# Shaping a nanobody against a TIGR03809 family protein

The target is a TIGR03809 family protein from Pseudolabrys taiwanensis.

Target sequence: MVTDPFMAAFSRFSIEASARQWHALAERRVAAYLDMYRSGRWRHYYASQEEFAARMLDVIKVAKAFQQISGGPAPVLPDIQDVFREAA

Starting nanobody, numbered sequentially along the chain: QVQLQESGGGLVQAGGSLRLSCAASGSTSSILITGWYRQAPGKQREFVAISFLGVSKYAGSVKGRFTISRDNAKNTVYLQMNSLEPEDTAVYYCNVETLRADYWGQGTQVTVSA

Backbone model:
């Protein structure tokens, strides 16, 4: 059964709009982690710089995922988080 | 927008050393992650080194021989390559990642002769 093209386009638009809201929240979280790093406060919560870096890569990955869903540019690179974790 | 310019490639004898440079310009304060990749003829691009928040990681084949470093004042990323082997022959690419986009240099050729 062929669905109404109007309904299909509307559903994709709604998903993209929600993703833009989540992308903005995710970017604020990345900024908070950067501030935690620059201030040195991360040392109160993480045992090592490597542990903090791995966590921050997860936060960045989430922000990039929402950016992609919201209609942002497609990633061009391999997933650097996988490379970072494998090389460890 | 970030622009990258690699330099320092060339021809070197096995056992020799070479230092690659990658000068970054534009919105350099947005750079979060820096890295080096390489591609030999007929092969896929492969990971060499990455640096993030003062933590560096290396491909197993180059660990102990290659060192990634950064000079923030010059906005330049380096790859120091020691004990070079013929299998290190490839085009080497500088890569930087911001929150919103990834950027690549044009590549610099490294050729290691036996």

All structures and binding outcomes here are computed predictions, not measurements.

## 1. Gly54Thr

Gly54, in the binder's CDR2 loop, only grazes the target's Tyr37 and Gln49. The Gly54Thr variant is predicted to perform worse than the reference, which for now is the starting design. It has no reliable modelled pose. Glycine allows backbone angles that threonine resists, so the loop may need that freedom.

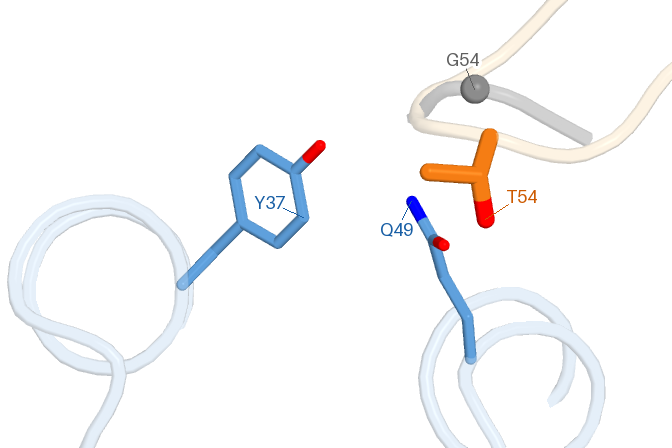
Gly54Thr laid onto the reference pose near target Tyr37 and Gln49, with the old residue in gray, the new in orange and the target's in blue. Each close-up shows one of several predicted models, with close polar atoms joined by dashes; only those that persist from model to model count as bonds in the text.

## 2. Phe52Tyr + Tyr58Asn

Let's talk about Phe52Tyr + Tyr58Asn, both in CDR2. The binder's Phe52 rests on the target's Ala53, Met56, Leu57 and Ile60, while Tyr58 has no lasting contact. The pair hurts predicted binding, and the pose becomes uncertain. A hydroxyl may be unwelcome on that greasy helix face, but either change could be responsible.

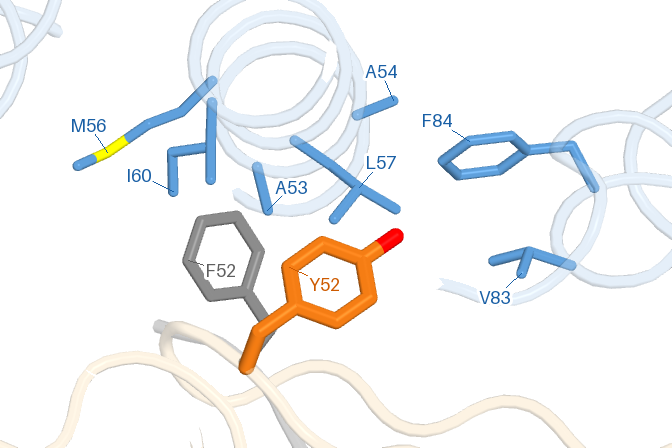
Phe52Tyr with target residues including Ala53, Met56, Leu57 and Ile60.

## 3. Lys57Tyr

The binder's Lys57 forms a salt bridge with target Glu50 and lies against Phe84 and Ala87. Lys57Tyr, within CDR2, favors predicted binding and becomes the reference.

The salt bridge is gone, and the ring settles against the target's Leu57, Ile80 and Val83. Binder Ile33 trades target Ile80 for Leu77, while the framework's Tyr37 and Phe47 pick up target Val76 and Pro78. Covering hydrophobic surface is probably worth more here than pairing charges.

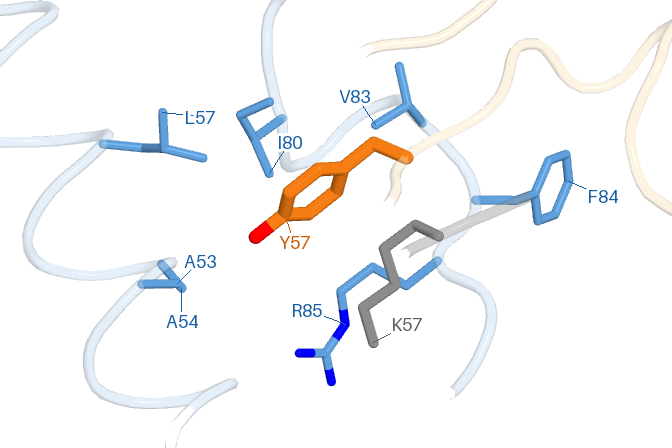
Lys57Tyr with target residues including Leu57, Ile80, Val83 and Phe84.

## 4. Ser56Gln

Ser56, in the binder's CDR2, makes no steady contact with the target. The predicted effect of Ser56Gln on binding is neutral. Glutamine finds no partner either, which likely explains the tie, and the reference keeps serine.

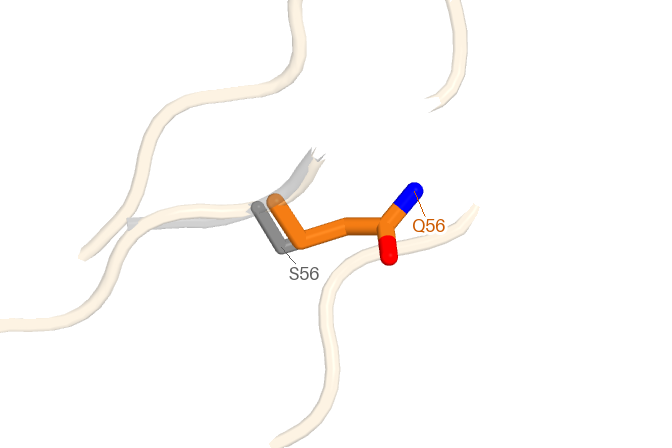
Ser56Gln, with no target residue close enough to be drawn.

## 5. Phe52Ile

The binder's Phe52 spans target Ala53, Met56, Leu57 and Ile60. Against the target, the Phe52Ile variant is predicted to perform better than the reference, and it takes over that role.

Ile52 touches only Met56 and Leu57, but other binder residues move in: Leu32 meets target Ile60, Ile50 meets Leu57, and the Ala101 backbone hydrogen-bonds to Lys64. Some contacts lapse, including binder Ile33 with target Leu57. A more compact hydrophobic side chain may let its neighbors sit closer to the helix.

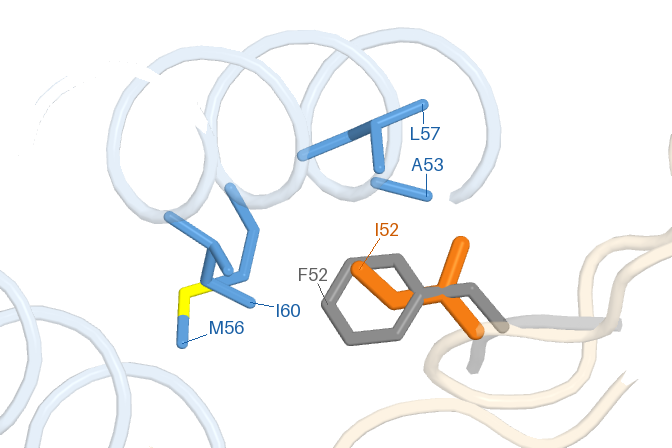
Phe52Ile with target Ala53, Met56, Leu57 and Ile60.

## 6. Thr98Pro

Let's talk about Thr98Pro, in CDR3, where the threonine's backbone hydrogen-bonds to target Lys64. The change hurts predicted binding and is dropped.

Proline makes no steady contact, and the pose shifts. Binder Leu32, Ile33 and Ile50 lose target Ile60, Leu77 and Leu57 respectively, and Leu32 meets Arg38 instead. Proline's rigid ring probably bends the loop away from the shape that holds Lys64.

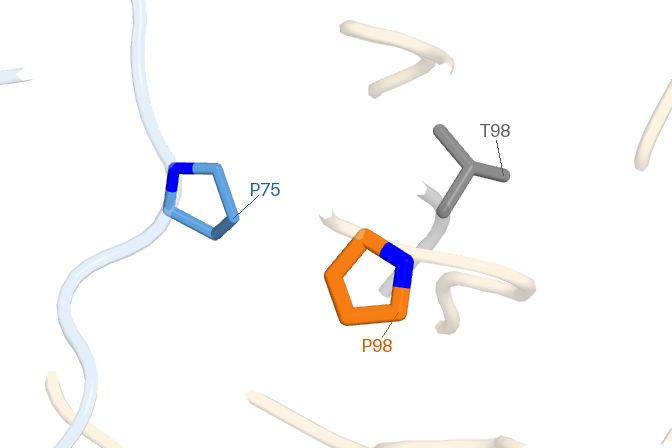
Thr98Pro with target Pro75.

## 7. Val55Ile

The binder's Val55 sits against target Gln49, Glu50 and Ala53. Val55Ile, within CDR2, has a neutral influence on predicted binding, so the reference stands. Isoleucine keeps those partners and reaches Arg85, while binder Leu99 loses a backbone hydrogen bond to Lys64. The gain and loss may cancel.

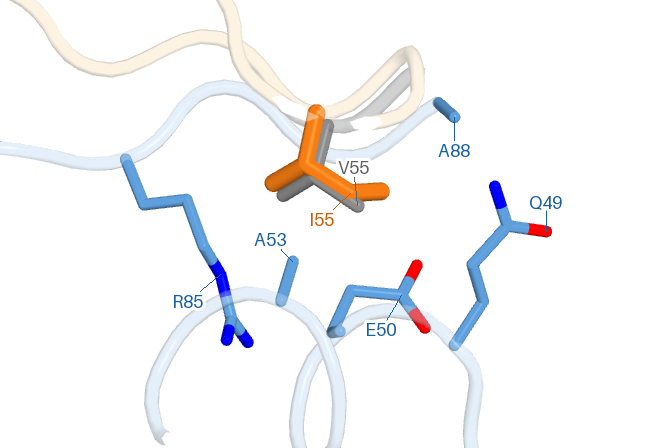
Val55Ile with target residues including Gln49, Glu50, Ala53 and Arg85.

## 8. Val55Ile + Ser56Gln

Here the two CDR2 changes come together, replacing the valine beside target Gln49, Glu50 and Ala53 and the serine that touches nothing steadily. The predicted effect of Val55Ile + Ser56Gln on binding is positive, and both enter the reference.

Ile55 again reaches target Arg85, and binder Leu99 again loses its bond to Lys64, but now the Gln56 backbone also hydrogen-bonds to Arg85. Neither change helped alone, although Ser56Gln was tested before Ile52 arrived. Together they may position the loop to hold the arginine.

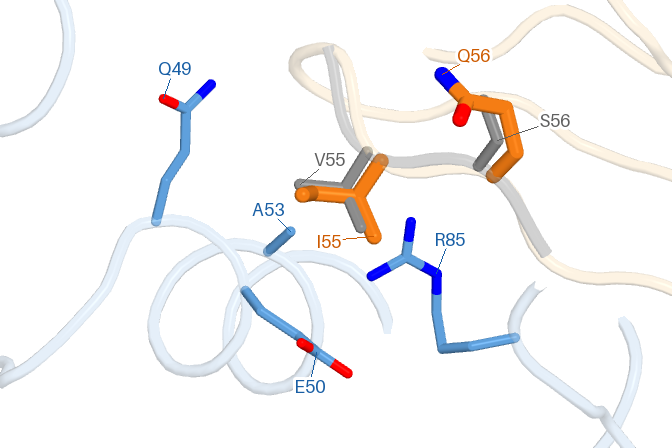
Val55Ile + Ser56Gln with target Gln49, Glu50, Ala53 and Arg85.

## 9. Leu32Ile + Glu97Arg

Leu32 in CDR1 touches target Leu34 and Ile60, while Glu97 in CDR3 forms a salt bridge with Lys64 and lies against Leu77. The Leu32Ile + Glu97Arg variant is predicted to perform far worse than the reference.

No dependable pose emerges. Putting a positive charge beside Lys64 is the obvious suspect, though isoleucine's different branching could also spoil the fit.

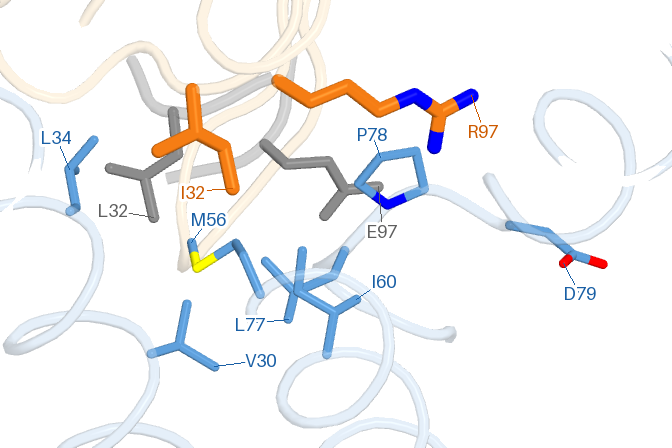
Leu32Ile + Glu97Arg with target residues including Leu34, Ile60 and Leu77.

## 10. Tyr57Gly + Thr98Asp

Let's talk about Tyr57Gly + Thr98Asp. The binder's Tyr57 now lies against target Ile80, Val83 and Arg85, and Thr98 bonds to Lys64 through its backbone. The pair badly hurts predicted binding.

Asp98 keeps that bond, whereas Gly57 merely brushes Val83 and Phe84. Neighboring contacts rearrange, and binder Leu53 loses its hydrogen bond to target Gln49. Removing the ring is the likelier cause, but the changes are not tested separately.

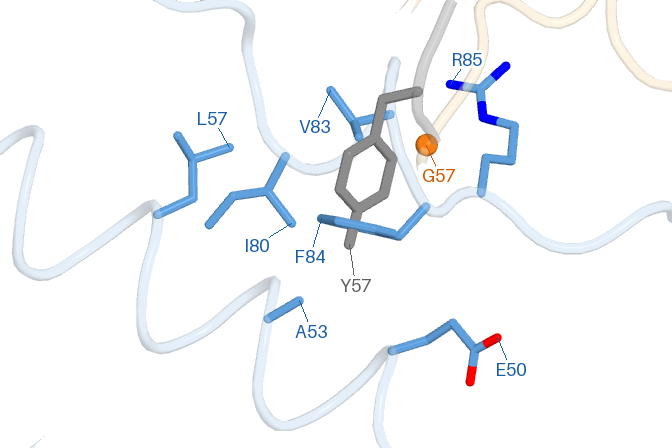
Tyr57Gly with target residues including Ile80, Val83, Phe84 and Arg85.

## 11. Ile55Asn

The binder's Ile55 touches target Gln49, Glu50, Ala53 and Arg85. Ile55Asn, within CDR2, strongly disfavors predicted binding.

Asparagine keeps only Glu50 and Ala53, and binder Gln56 loses its bond to Arg85. The surroundings are largely polar, yet valine and isoleucine both serve here, probably by nestling against Ala53 and the carbon stems of the longer side chains.

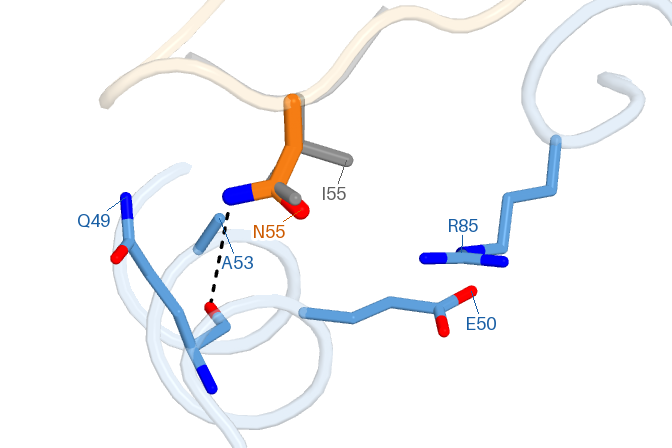
Ile55Asn with target Gln49, Glu50, Ala53 and Arg85.

## 12. Leu53His

The binder's Leu53 tucks among target Tyr37, Phe52, Ala53 and Met56, with its backbone hydrogen-bonded to Gln49. The predicted effect of Leu53His on binding is strongly negative. The variant cannot be placed with confidence. A flat, polar ring is likely a poor match for this mostly hydrophobic pocket.

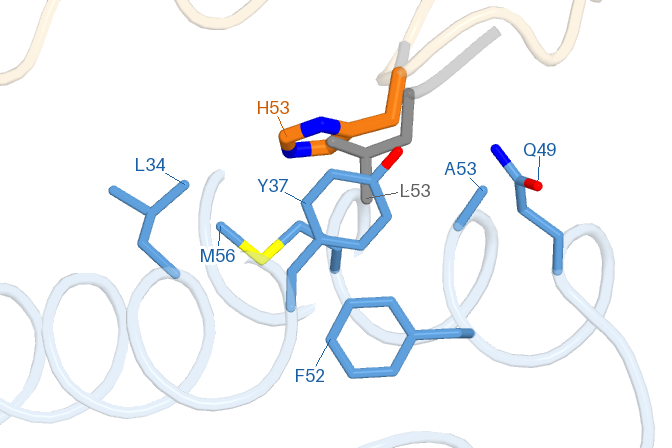
Leu53His laid onto the reference pose, with target residues including Tyr37, Gln49, Phe52 and Met56.

## 13. Ile52Lys

The binder's Ile52 rests on target Met56 and Leu57. The Ile52Lys variant is predicted to perform far worse than the reference, and its pose is unresolved. Lysine would presumably bury a charge against nonpolar side chains, giving up water with no partner in return.

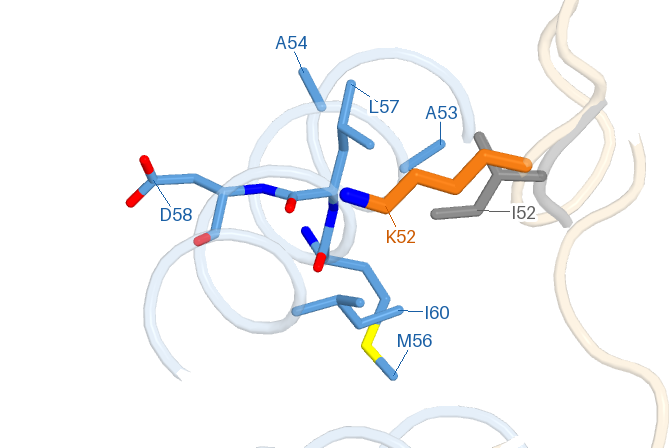
Ile52Lys laid onto the reference pose, with target residues including Met56, Leu57 and Ile60.

## 14. Tyr58Asp + Ala101Leu

Let's talk about Tyr58Asp + Ala101Leu. The binder's Tyr58 now shares a backbone-to-backbone hydrogen bond with target Phe84 and leans on Glu86, while Ala101 in CDR3 skims Lys64. The pair hurts predicted binding.

Asp58 forms a salt bridge with Arg85, but the tyrosine's contacts vanish, and binder Ile55, Gln56 and Tyr57 all lose that arginine. Leu101 still only skims Lys64. The new charge may draw Arg85 out of a better arrangement, though leucine's share is unknown.

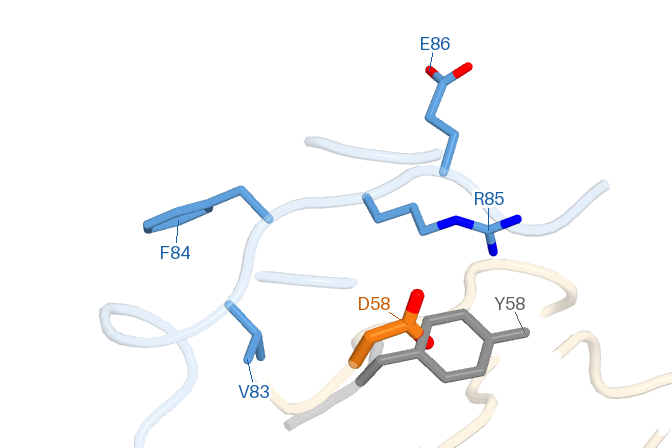
Tyr58Asp with target Val83, Phe84, Arg85 and Glu86.

## 15. Ile52Val

This change trims a carbon from the binder side chain that covers target Met56 and Leu57. Ile52Val, within CDR2, disfavors predicted binding. Valine touches Ala53 and Met56 but no longer Leu57, so it seems too short to fill the site.

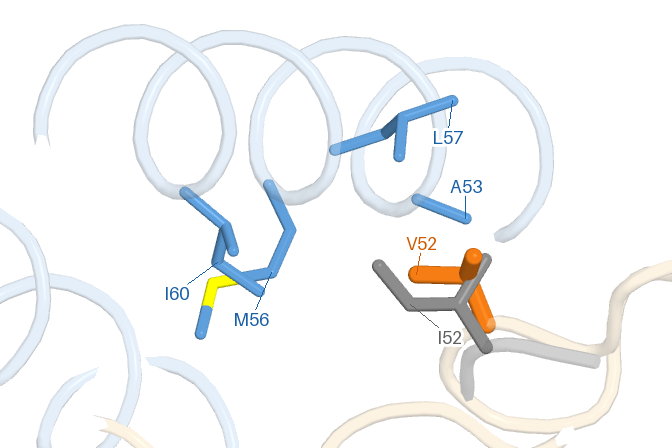
Ile52Val with target Ala53, Met56, Leu57 and Ile60.

## 16. Ile52Phe

Here the starting residue returns in place of the binder's Ile52, against target Met56 and Leu57. The predicted effect of Ile52Phe on binding is strongly negative.

The ring adds Ala53 and Ile60, but binder Leu32 loses target Ile60, and Ile50 loses Leu57 and Pro78. This mirrors the earlier swap and suggests that phenylalanine gains its contacts by crowding out its neighbors.

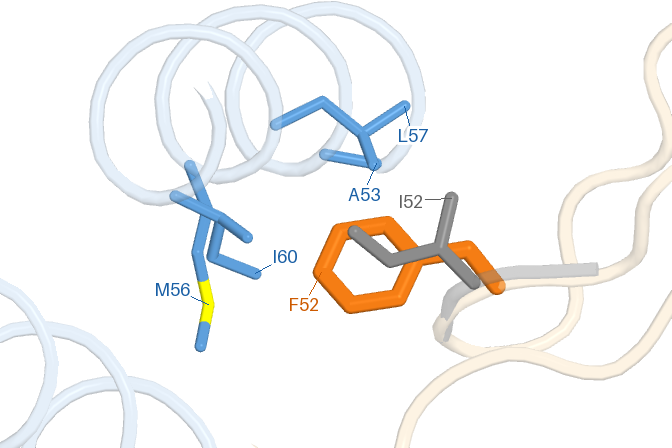
Ile52Phe with target Ala53, Met56, Leu57 and Ile60.

## 17. Ala101Gln

The binder's Ala101 makes only glancing contact with target Lys64. The Ala101Gln variant is predicted to perform on par with the reference, so alanine stays. Glutamine is just as loosely engaged, suggesting a position at the rim of the interface.

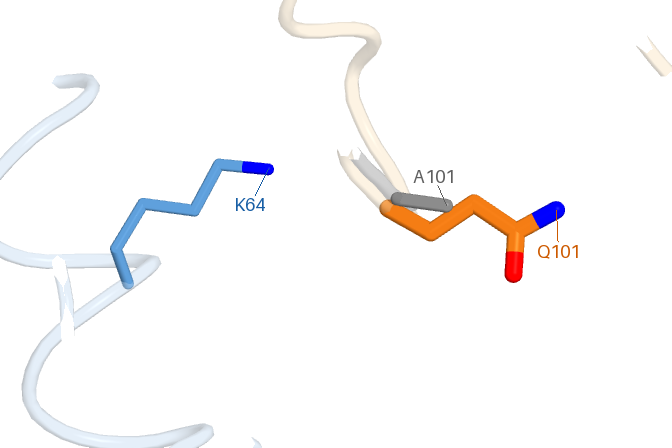
Ala101Gln with target Lys64.

## What this target wants from a binder

The best design is variant 8, carrying Phe52Ile + Val55Ile + Ser56Gln + Lys57Tyr. It is predicted to bind far better than the start, with moderate confidence in the modelled interface.

Final nanobody: QVQLQESGGGLVQAGGSLRLSCAASGSTSSILITGWYRQAPGKQREFVAISILGIQYYAGSVKGRFTISRDNAKNTVYLQMNSLEPEDTAVYYCNVETLRADYWGQGTQVTVSA

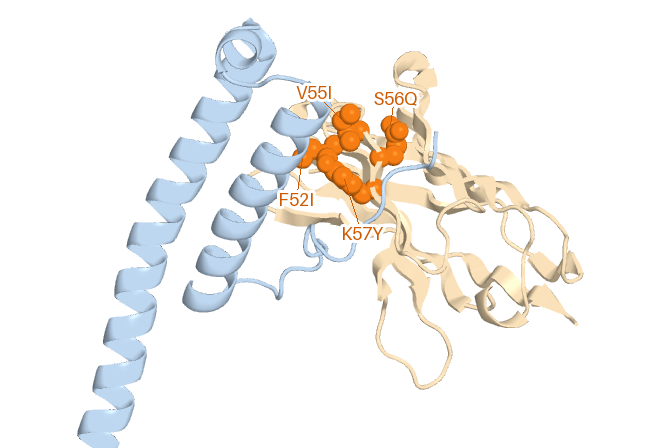
The final complex, with the target in pale blue, the binder in pale orange and the side chains that differ from the start as orange spheres.

The predictions favor a well-fitted hydrophobic CDR2. Binder position 52 does best with isoleucine against target Met56 and Leu57, where valine appears too small and phenylalanine too bulky. Position 53 suits leucine in the pocket by target Tyr37 and Phe52, and position 54 prefers glycine to threonine. Tyrosine at 57 covers target Ile80 and Val83, while Ile55 paired with Gln56 engages Arg85, and Tyr58 lies along Phe84 and Glu86.

Around this core, the favored design keeps binder Leu32 and Ile33 on target Ile60, and the framework's Tyr37, Phe47 and Trp104 on the loop around Val76 and Pro78. In CDR3, acidic Glu97 and the Thr98 backbone hold target Lys64, while position 101 accepts alanine or glutamine.

The predictions argue against lysine at binder position 52, histidine at 53, asparagine at 55 and proline at 98. Arginine at 97, glycine at 57 and aspartate at 58 are also suspect, although each was tested only alongside another change. Overall, they favor nonpolar side chains sized to fit with their neighbors over extra bulk or an added salt bridge.